A minibinder for 26S proteasome non-ATPase regulatory subunit 8

The binder covers a helical surface of 26S proteasome non-ATPase regulatory subunit 8, from jawed vertebrates, where leucines and aromatic rings lie among polar side chains. It is a 70-residue minibinder that lays two helices across this patch.

Target sequence: MGYSSCHSFFGDELPDSAYKHQLLGLNLLFLLSQNRVAEFHTELERLPAKDIQTNVYIKHPVSLEQYLMEGSYNKVFLAKGNIPAESYTFFIDILLDTIRDEIAGCIEKAYEKILFNEGARVLFFNTPKKMTEYAKKRGWVLGPHNYYSFSSQQQKPEDTTIPSTELAKQVIEYARQLEMIV

Starting binder: GHHGGSAKEKARKARMKRKKKLEPIAMKLEKQGAESYKKLKDDPDNEKIAKLTHALYERAMKVVQQILAL

Predicted starting complex, target first:
């Protein structure tokens, strides 16, 4: 028992390094989910650079922050499928809900209607049921030809009614320009 | 033996003792949050479970932050 003073059984009692790193990573992810980016960087600076580069529990929230700063929301969604611990999903889901609300707001301002399948793709829903439930929550109305129409509180030119990857890129770029809202 | 900085060693021991007290609290709160989250997955519109889950994880993370500040 060389690395601490008075010794009890250490070896198989959940190694401090493994679970400690999991909690540190979870804290970083918590801060991101709360949009507390300055505190995220402060806490990250307390960690050894080796851990930031190699520890799976730390790399995950670091990668998420990088994706958010790049506006690569598709990568944020995909990171949900590669979590180092199940508790990460809770905070990732909070983060994704915030992102979806921002994207939906941008869609409402840029278009008067959006095709169901493109809405689901841009908002990262993998089931039609979840897309339908979210659209109901937003007050979107399903109309002819499988298009959702919005409550027309703001009138916008609708020359870009066709959903595409270009819409997703525009929303991502808009979100990056909103960093002053952080 | 020779032994420099006994006051520094006592401070180090006090920090380690405090860390050992706080670590199981953070672990318990995180586990409680994870258990509450399992219930939330089965009942996603339950506002009480959602608030409880968030509160448990928030408290766990505050304890983790206290540990890091030691």
């Amino acid at each position: 028992m060389g690395y601490s003073s008075c010794h009890s059984f250490f070896g198989d009692e959940l190694p401090d390094s493994a679970y400690k790193h999991q909690l540190l990573g979870l804290n970083l992810l918590f801060l991101l989910s709360q949009n507390r980016v300055a505190e995220f960087h402060t806490e990250l600076e307390r960690l050894p650079a080796k851990d930031i580069q190699t520890n799976v529990y730390i790399k995950h929230p670091v990668s998420l922050e990088q994706y958010l700063m790049e506006g690569s929301y598709n990568k944020v969604f995909l990171a949900k499928g590669n979590i180092p611990a199940e508790s990460y999903t809770f905070f990732i889901d909070i983060l994704l809900d915030t992102i979806r609300d921002e994207i939906a707001g941008c869609i409402e301002k840029a278009y008067e209607k959006i095709l169901f399948n493109e809405g689901a793709r841009v908002l990262f829903f993998n089931t039609p049921k979840k897309m339908t439930e979210y659209a109901k929550k937003r007050g979107w109305v399903l109309g002819p030809h499988n298009y959702y129409s919005f409550s027309s509180q703001q009138q916008k030119p609708e020359d870009t009614t066709i959903p595409s990857t270009e819409l997703a890129k525009q929303v991502i770029e808009y979100a990056r320009q909103l960093e002053m809202i952080v | 033996g020779h032994h420099g900085g006994s006051a520094k060693e006592k401070a180090r021991k006090a920090r380690m003792k405090r860390k050992k007290k706080l670590e199981p609290i953070a672990m318990k709160l995180e586990k409680q949050g994870a258990e509450s989250y399992k219930k939330l997955k089965d009942d996603p519109d339950n506002e009480k479970i959602a608030k409880l889950t968030h509160a448990l994880y928030e408290r766990a993370m505050k304890v983790v932050q206290q540990i890091l500040a030691l």

Nothing here is measured: the structures are predicted, and every change in binding is a computed judgment of the interface. Each design adds a mutation to the incumbent, the best binder so far, and is compared with it.

We begin with Q65L, on the binder's second helix, where Gln65 hydrogen bonds to target Asn27. Its predicted effect is to reduce binding, so the starting binder stays. The leucine only grazes Asn27, and the binder shifts, bringing its Met61 against target Phe91 and its Leu68 against Asn27. Those contacts apparently do not repay the loss of a hydrogen bond between two amides.

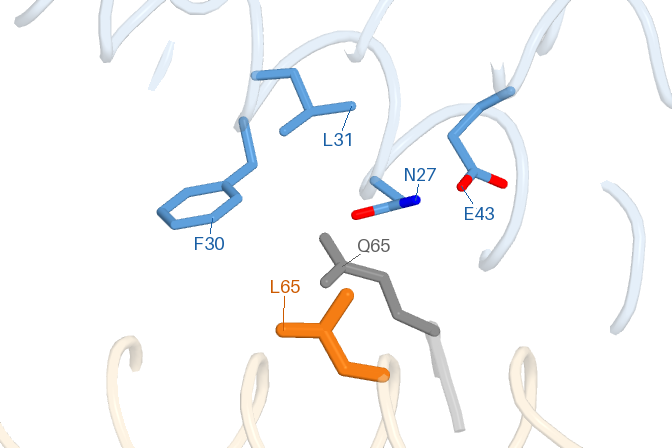
Q65L with target Asn27, Phe30, Leu31 and Glu43, showing the old side chain in gray, the new one in orange and target residues in blue. Each close-up shows one of several predicted models, with close polar atoms joined by dashes; only those that persist from model to model count as bonds in the text.

M61R replaces a methionine that rests on target Leu26, Asn27 and Phe30. This binder is predicted to underperform the incumbent by a wide margin and is dropped. It cannot be placed reliably on the target, probably because a charged group is costly to bury among leucine and phenylalanine side chains.

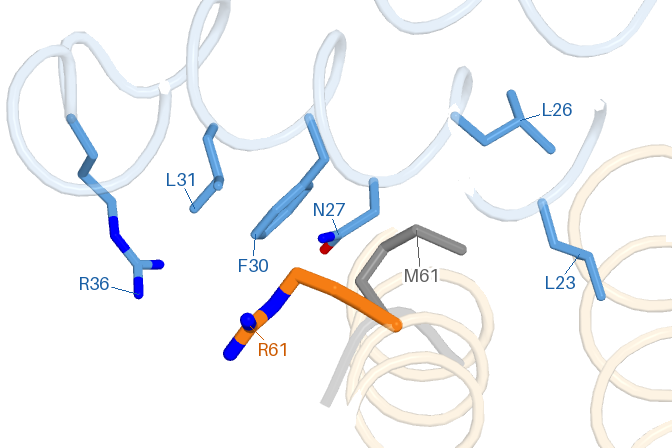
M61R among target residues including Leu26, Asn27 and Phe30.

T53W changes a second-helix threonine that lies against target Phe90. In the prediction it seems to hurt binding badly, and the threonine stays. No dependable bound arrangement emerges; my reading is that an indole is too bulky for the space beside Phe90.

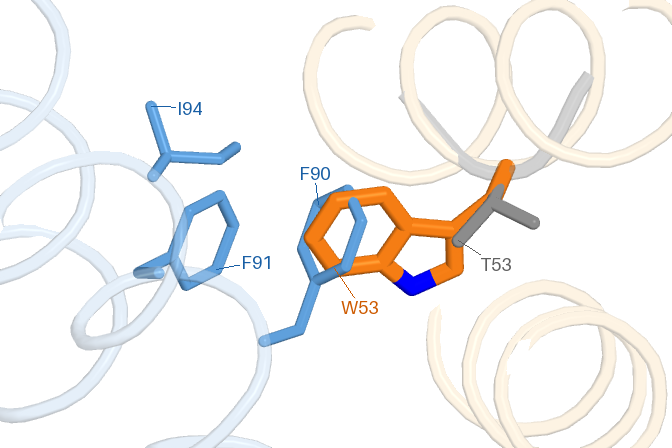
T53W laid onto the earlier design's pose, with target Phe90, Phe91 and Ile94.

E9K reverses a charge early in the first helix, where binder Glu9 makes no lasting contact with the target. Predicted affinity stands level with the incumbent's, and the mutation is not kept. The lysine finds no steady partner either, which likely explains the indifference, although binder Glu23 picks up a contact with target Phe10.

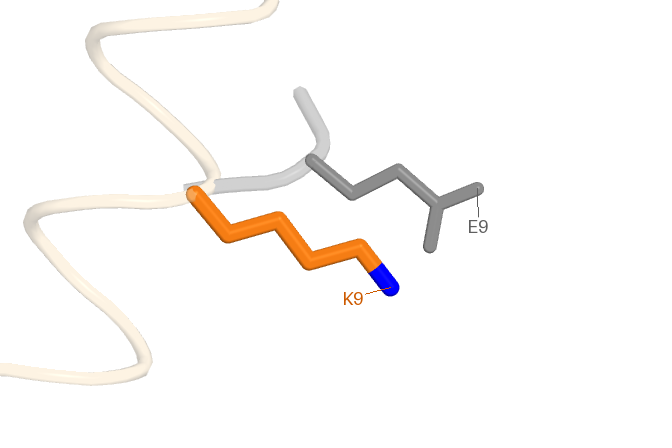
E9K, with no target residue near enough to be drawn.

M61T puts a short, branched side chain where the methionine meets target Leu26, Asn27 and Phe30. Computed affinity falls relative to the incumbent, so Met61 remains. Threonine still reaches the same residues, but being smaller and more polar it presumably covers them less well.

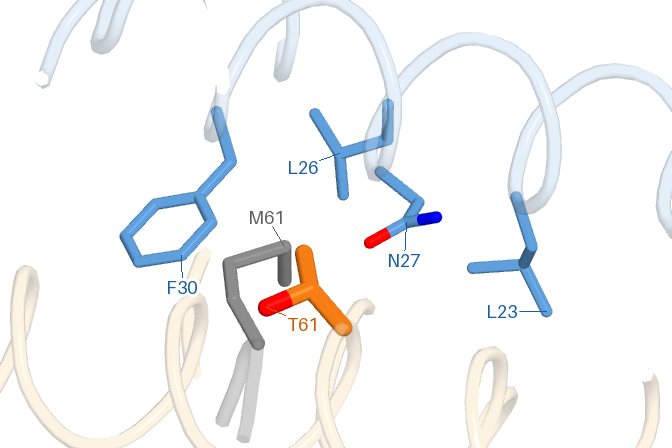
M61T with target Leu23, Leu26, Asn27 and Phe30.

M61G takes that same side chain off target Leu26, Asn27 and Phe30 altogether. The modelled effect is a large reduction in binding, and the design is discarded. There is no trustworthy pose to inspect, but glycine would leave the patch uncovered and may loosen the helix. Together, the substitutions suggest that this site needs both reach and nonpolar character.

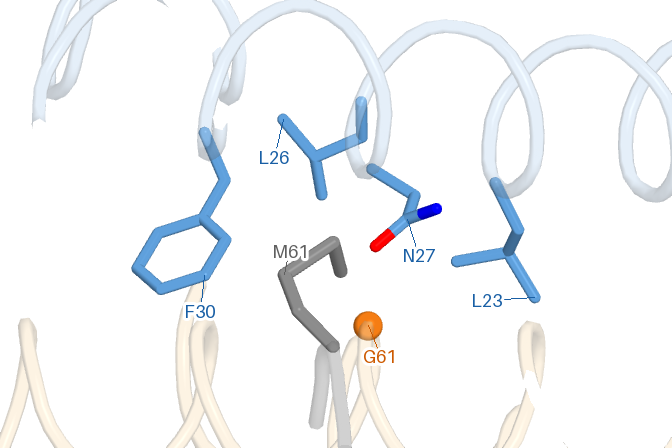
M61G with target Leu23, Leu26, Asn27 and Phe30.

E58M lies about a turn earlier on the second helix, where Glu58 just brushes target Phe30. This binder is predicted to outbind the incumbent by a wide margin and takes its place. Met58 settles against Phe30, and the pose adjusts so that binder Met61 also reaches target Phe91. A flexible nonpolar chain probably suits the aromatic ring much better than a carboxylate, which prefers to stay in water.

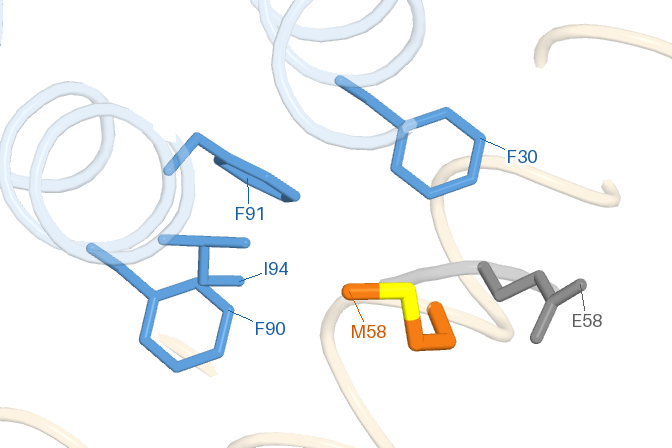
E58M with target Phe30, Phe90, Phe91 and Ile94.

K19L, on the first helix, replaces a lysine with no persistent target contact. It seems to help predicted binding and is carried forward with E58M. The binder repositions, and its Leu19 lies against target Pro15. The likely benefit is an extension of the nonpolar interface onto the proline ring.

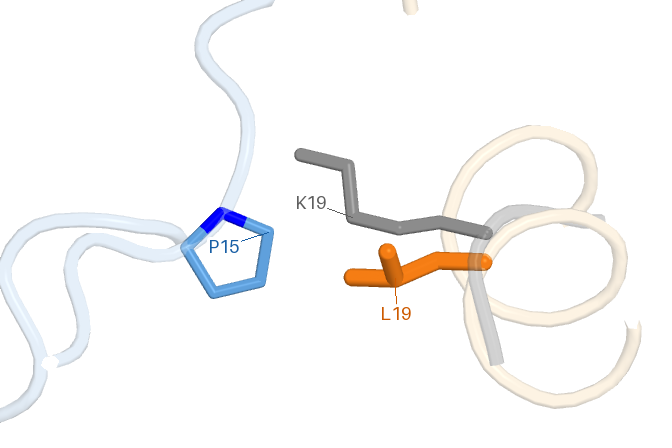
K19L beside target Pro15, with the old binder laid onto the new pose.

A26Q lengthens a first-helix alanine that scarcely reaches target Tyr19. Expected affinity stands above the incumbent's, so this mutation joins E58M and K19L. Gln26 both leans on the tyrosine and hydrogen bonds to it, while binder Met16 gains packing against target Leu14, and binder Glu30 against target Ser87. Glutamine plausibly spans a gap that alanine cannot, with a polar tip suited to a partly polar neighbor.

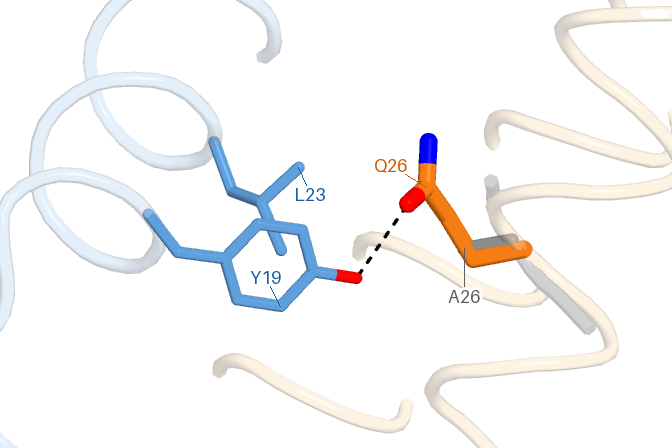
A26Q with target Tyr19 and Leu23.

Y37F removes the hydroxyl from a first-helix tyrosine that contacts target Phe90 and Asp93 and hydrogen bonds to the aspartate. Predicted affinity falls steeply, and the incumbent holds. The phenylalanine touches target Thr89 and Phe90, but the hydrogen bond is gone, the pose moves, and binder Met16 leaves target Leu14. I infer that the bond to Asp93 helps position the whole helix.

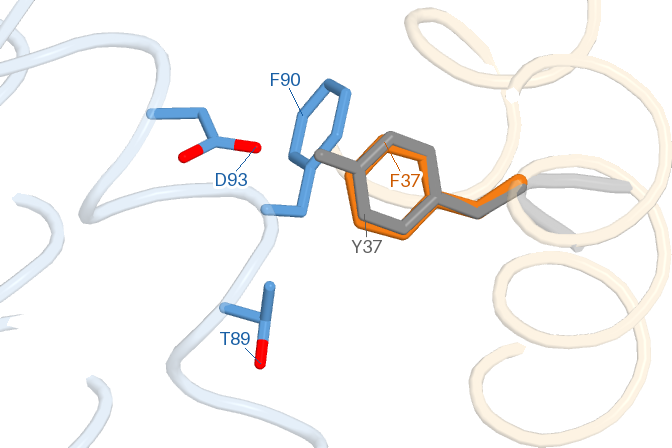
Y37F with target Thr89, Phe90 and Asp93, the old binder laid onto the new pose.

Q26E turns the amide that rests on and hydrogen bonds to target Tyr19 into an acid. It does essentially nothing to modelled binding, and Gln26 is retained. Glutamate keeps the hydrogen bond but not the packing; binder Met16 and Glu30 also lose their packing against target Leu14 and Ser87, respectively. The hydrogen bond may therefore be the main advantage over alanine.

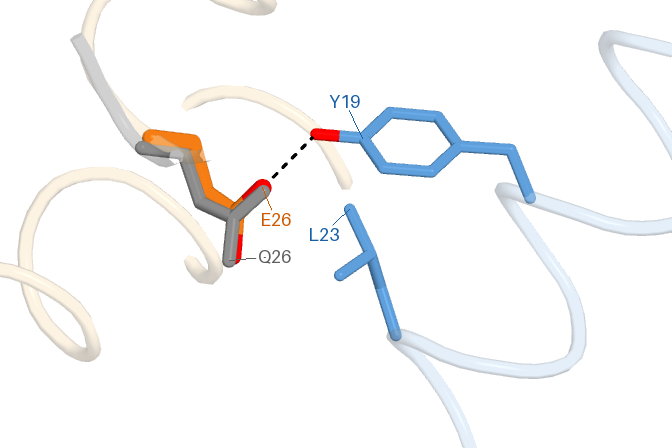
Q26E with target Tyr19 and Leu23.

L19M alters the binder leucine that, in the current incumbent, sits against target Leu14. This design is predicted to match the incumbent and is not adopted. The pose changes, and the methionine meets target Tyr19 instead. Either nonpolar side chain seems able to find a partner here, where lysine finds no steady one.

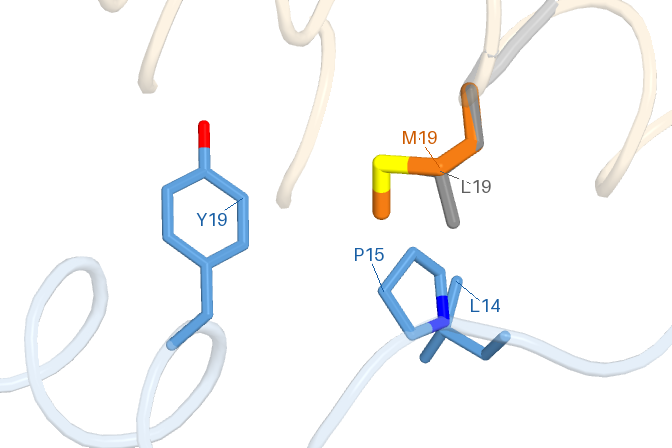
L19M with target Leu14, Pro15 and Tyr19.

H54R exchanges a second-helix histidine that lies on target Phe90. It seems not to matter for computed binding, so His54 stays. Arginine makes only glancing contact with the ring, suggesting that close packing from this position contributes little.

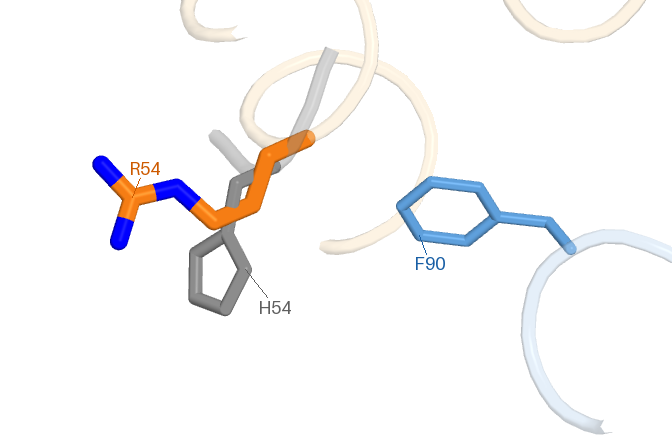
H54R beside target Phe90.

Y57F takes the hydroxyl off a second-helix tyrosine nestled against target Phe90 and Phe91. Predicted affinity stands level with that of the incumbent, which remains in place. Phenylalanine keeps both contacts, and binder Met16 adds one with target Glu13. Here the ring appears to do the work, in contrast to binder Tyr37, whose hydroxyl has a partner on the target.

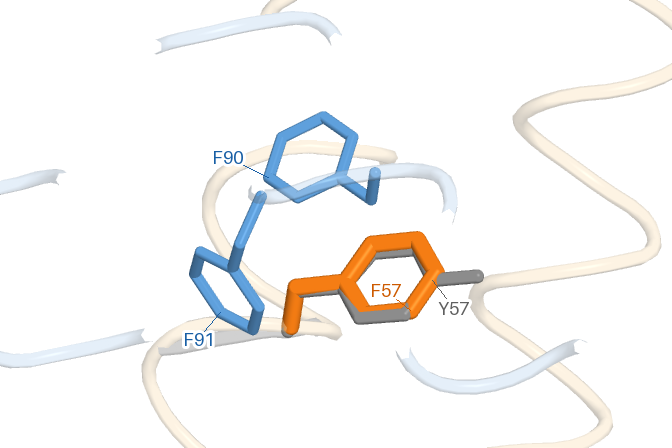
Y57F with target Phe90 and Phe91.

E23Q neutralizes a first-helix glutamate that rests against target Tyr19. Modelled affinity stays level, and the mutation is left out. Glutamine touches the tyrosine too, although binder Met16 loses target Leu14. The charge at this position is probably incidental.

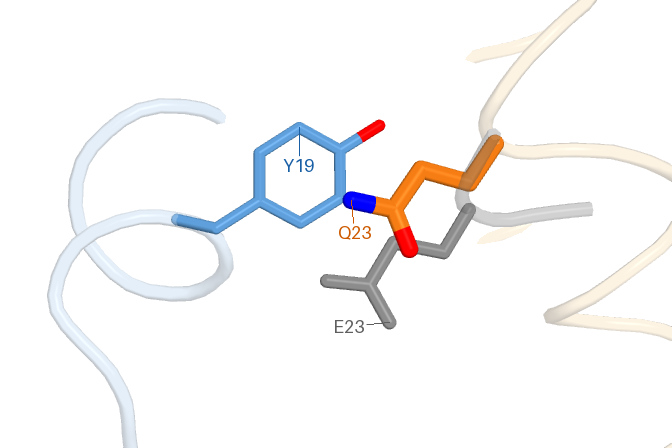
E23Q beside target Tyr19.

The best design overall is E58M+K19L+A26Q. It is predicted to bind far better than the starting binder, and its interface is modelled with confidence.

Final binder: GHHGGSAKEKARKARMKRLKKLEPIQMKLEKQGAESYKKLKDDPDNEKIAKLTHALYMRAMKVVQQILAL

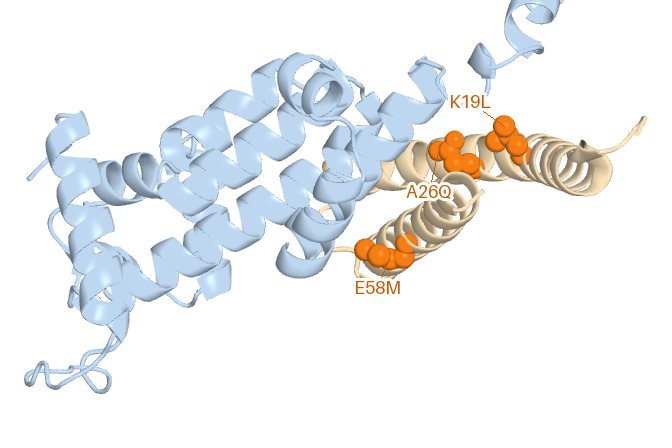
The final complex, with the target in pale blue, the binder in pale orange and the side chains of E58M+K19L+A26Q as orange spheres.

What the predictions favor on this target is a nonpolar center flanked by specific hydrogen bonds. On the binder's second helix, positions 58 and 61 do best with long nonpolar side chains, here methionines, which between them cover target Leu26, Phe30 and Phe91. Either tyrosine or phenylalanine at 57 serves against target Phe90 and Phe91, and leucine or methionine at binder position 19 extends the contact along the first helix. The favored polar partners are binder Tyr37 for target Asp93, binder Gln65 for target Asn27, and glutamine or glutamate at binder position 26 for target Tyr19.

Binder positions 9, 23 and 54 tolerate the substitutions tried. The predictions argue against charge at 58 or 61, a short side chain at 61, the bulk of tryptophan at 53, and giving up the hydrogen bond at 65 or, especially, at 37 for a more hydrophobic residue.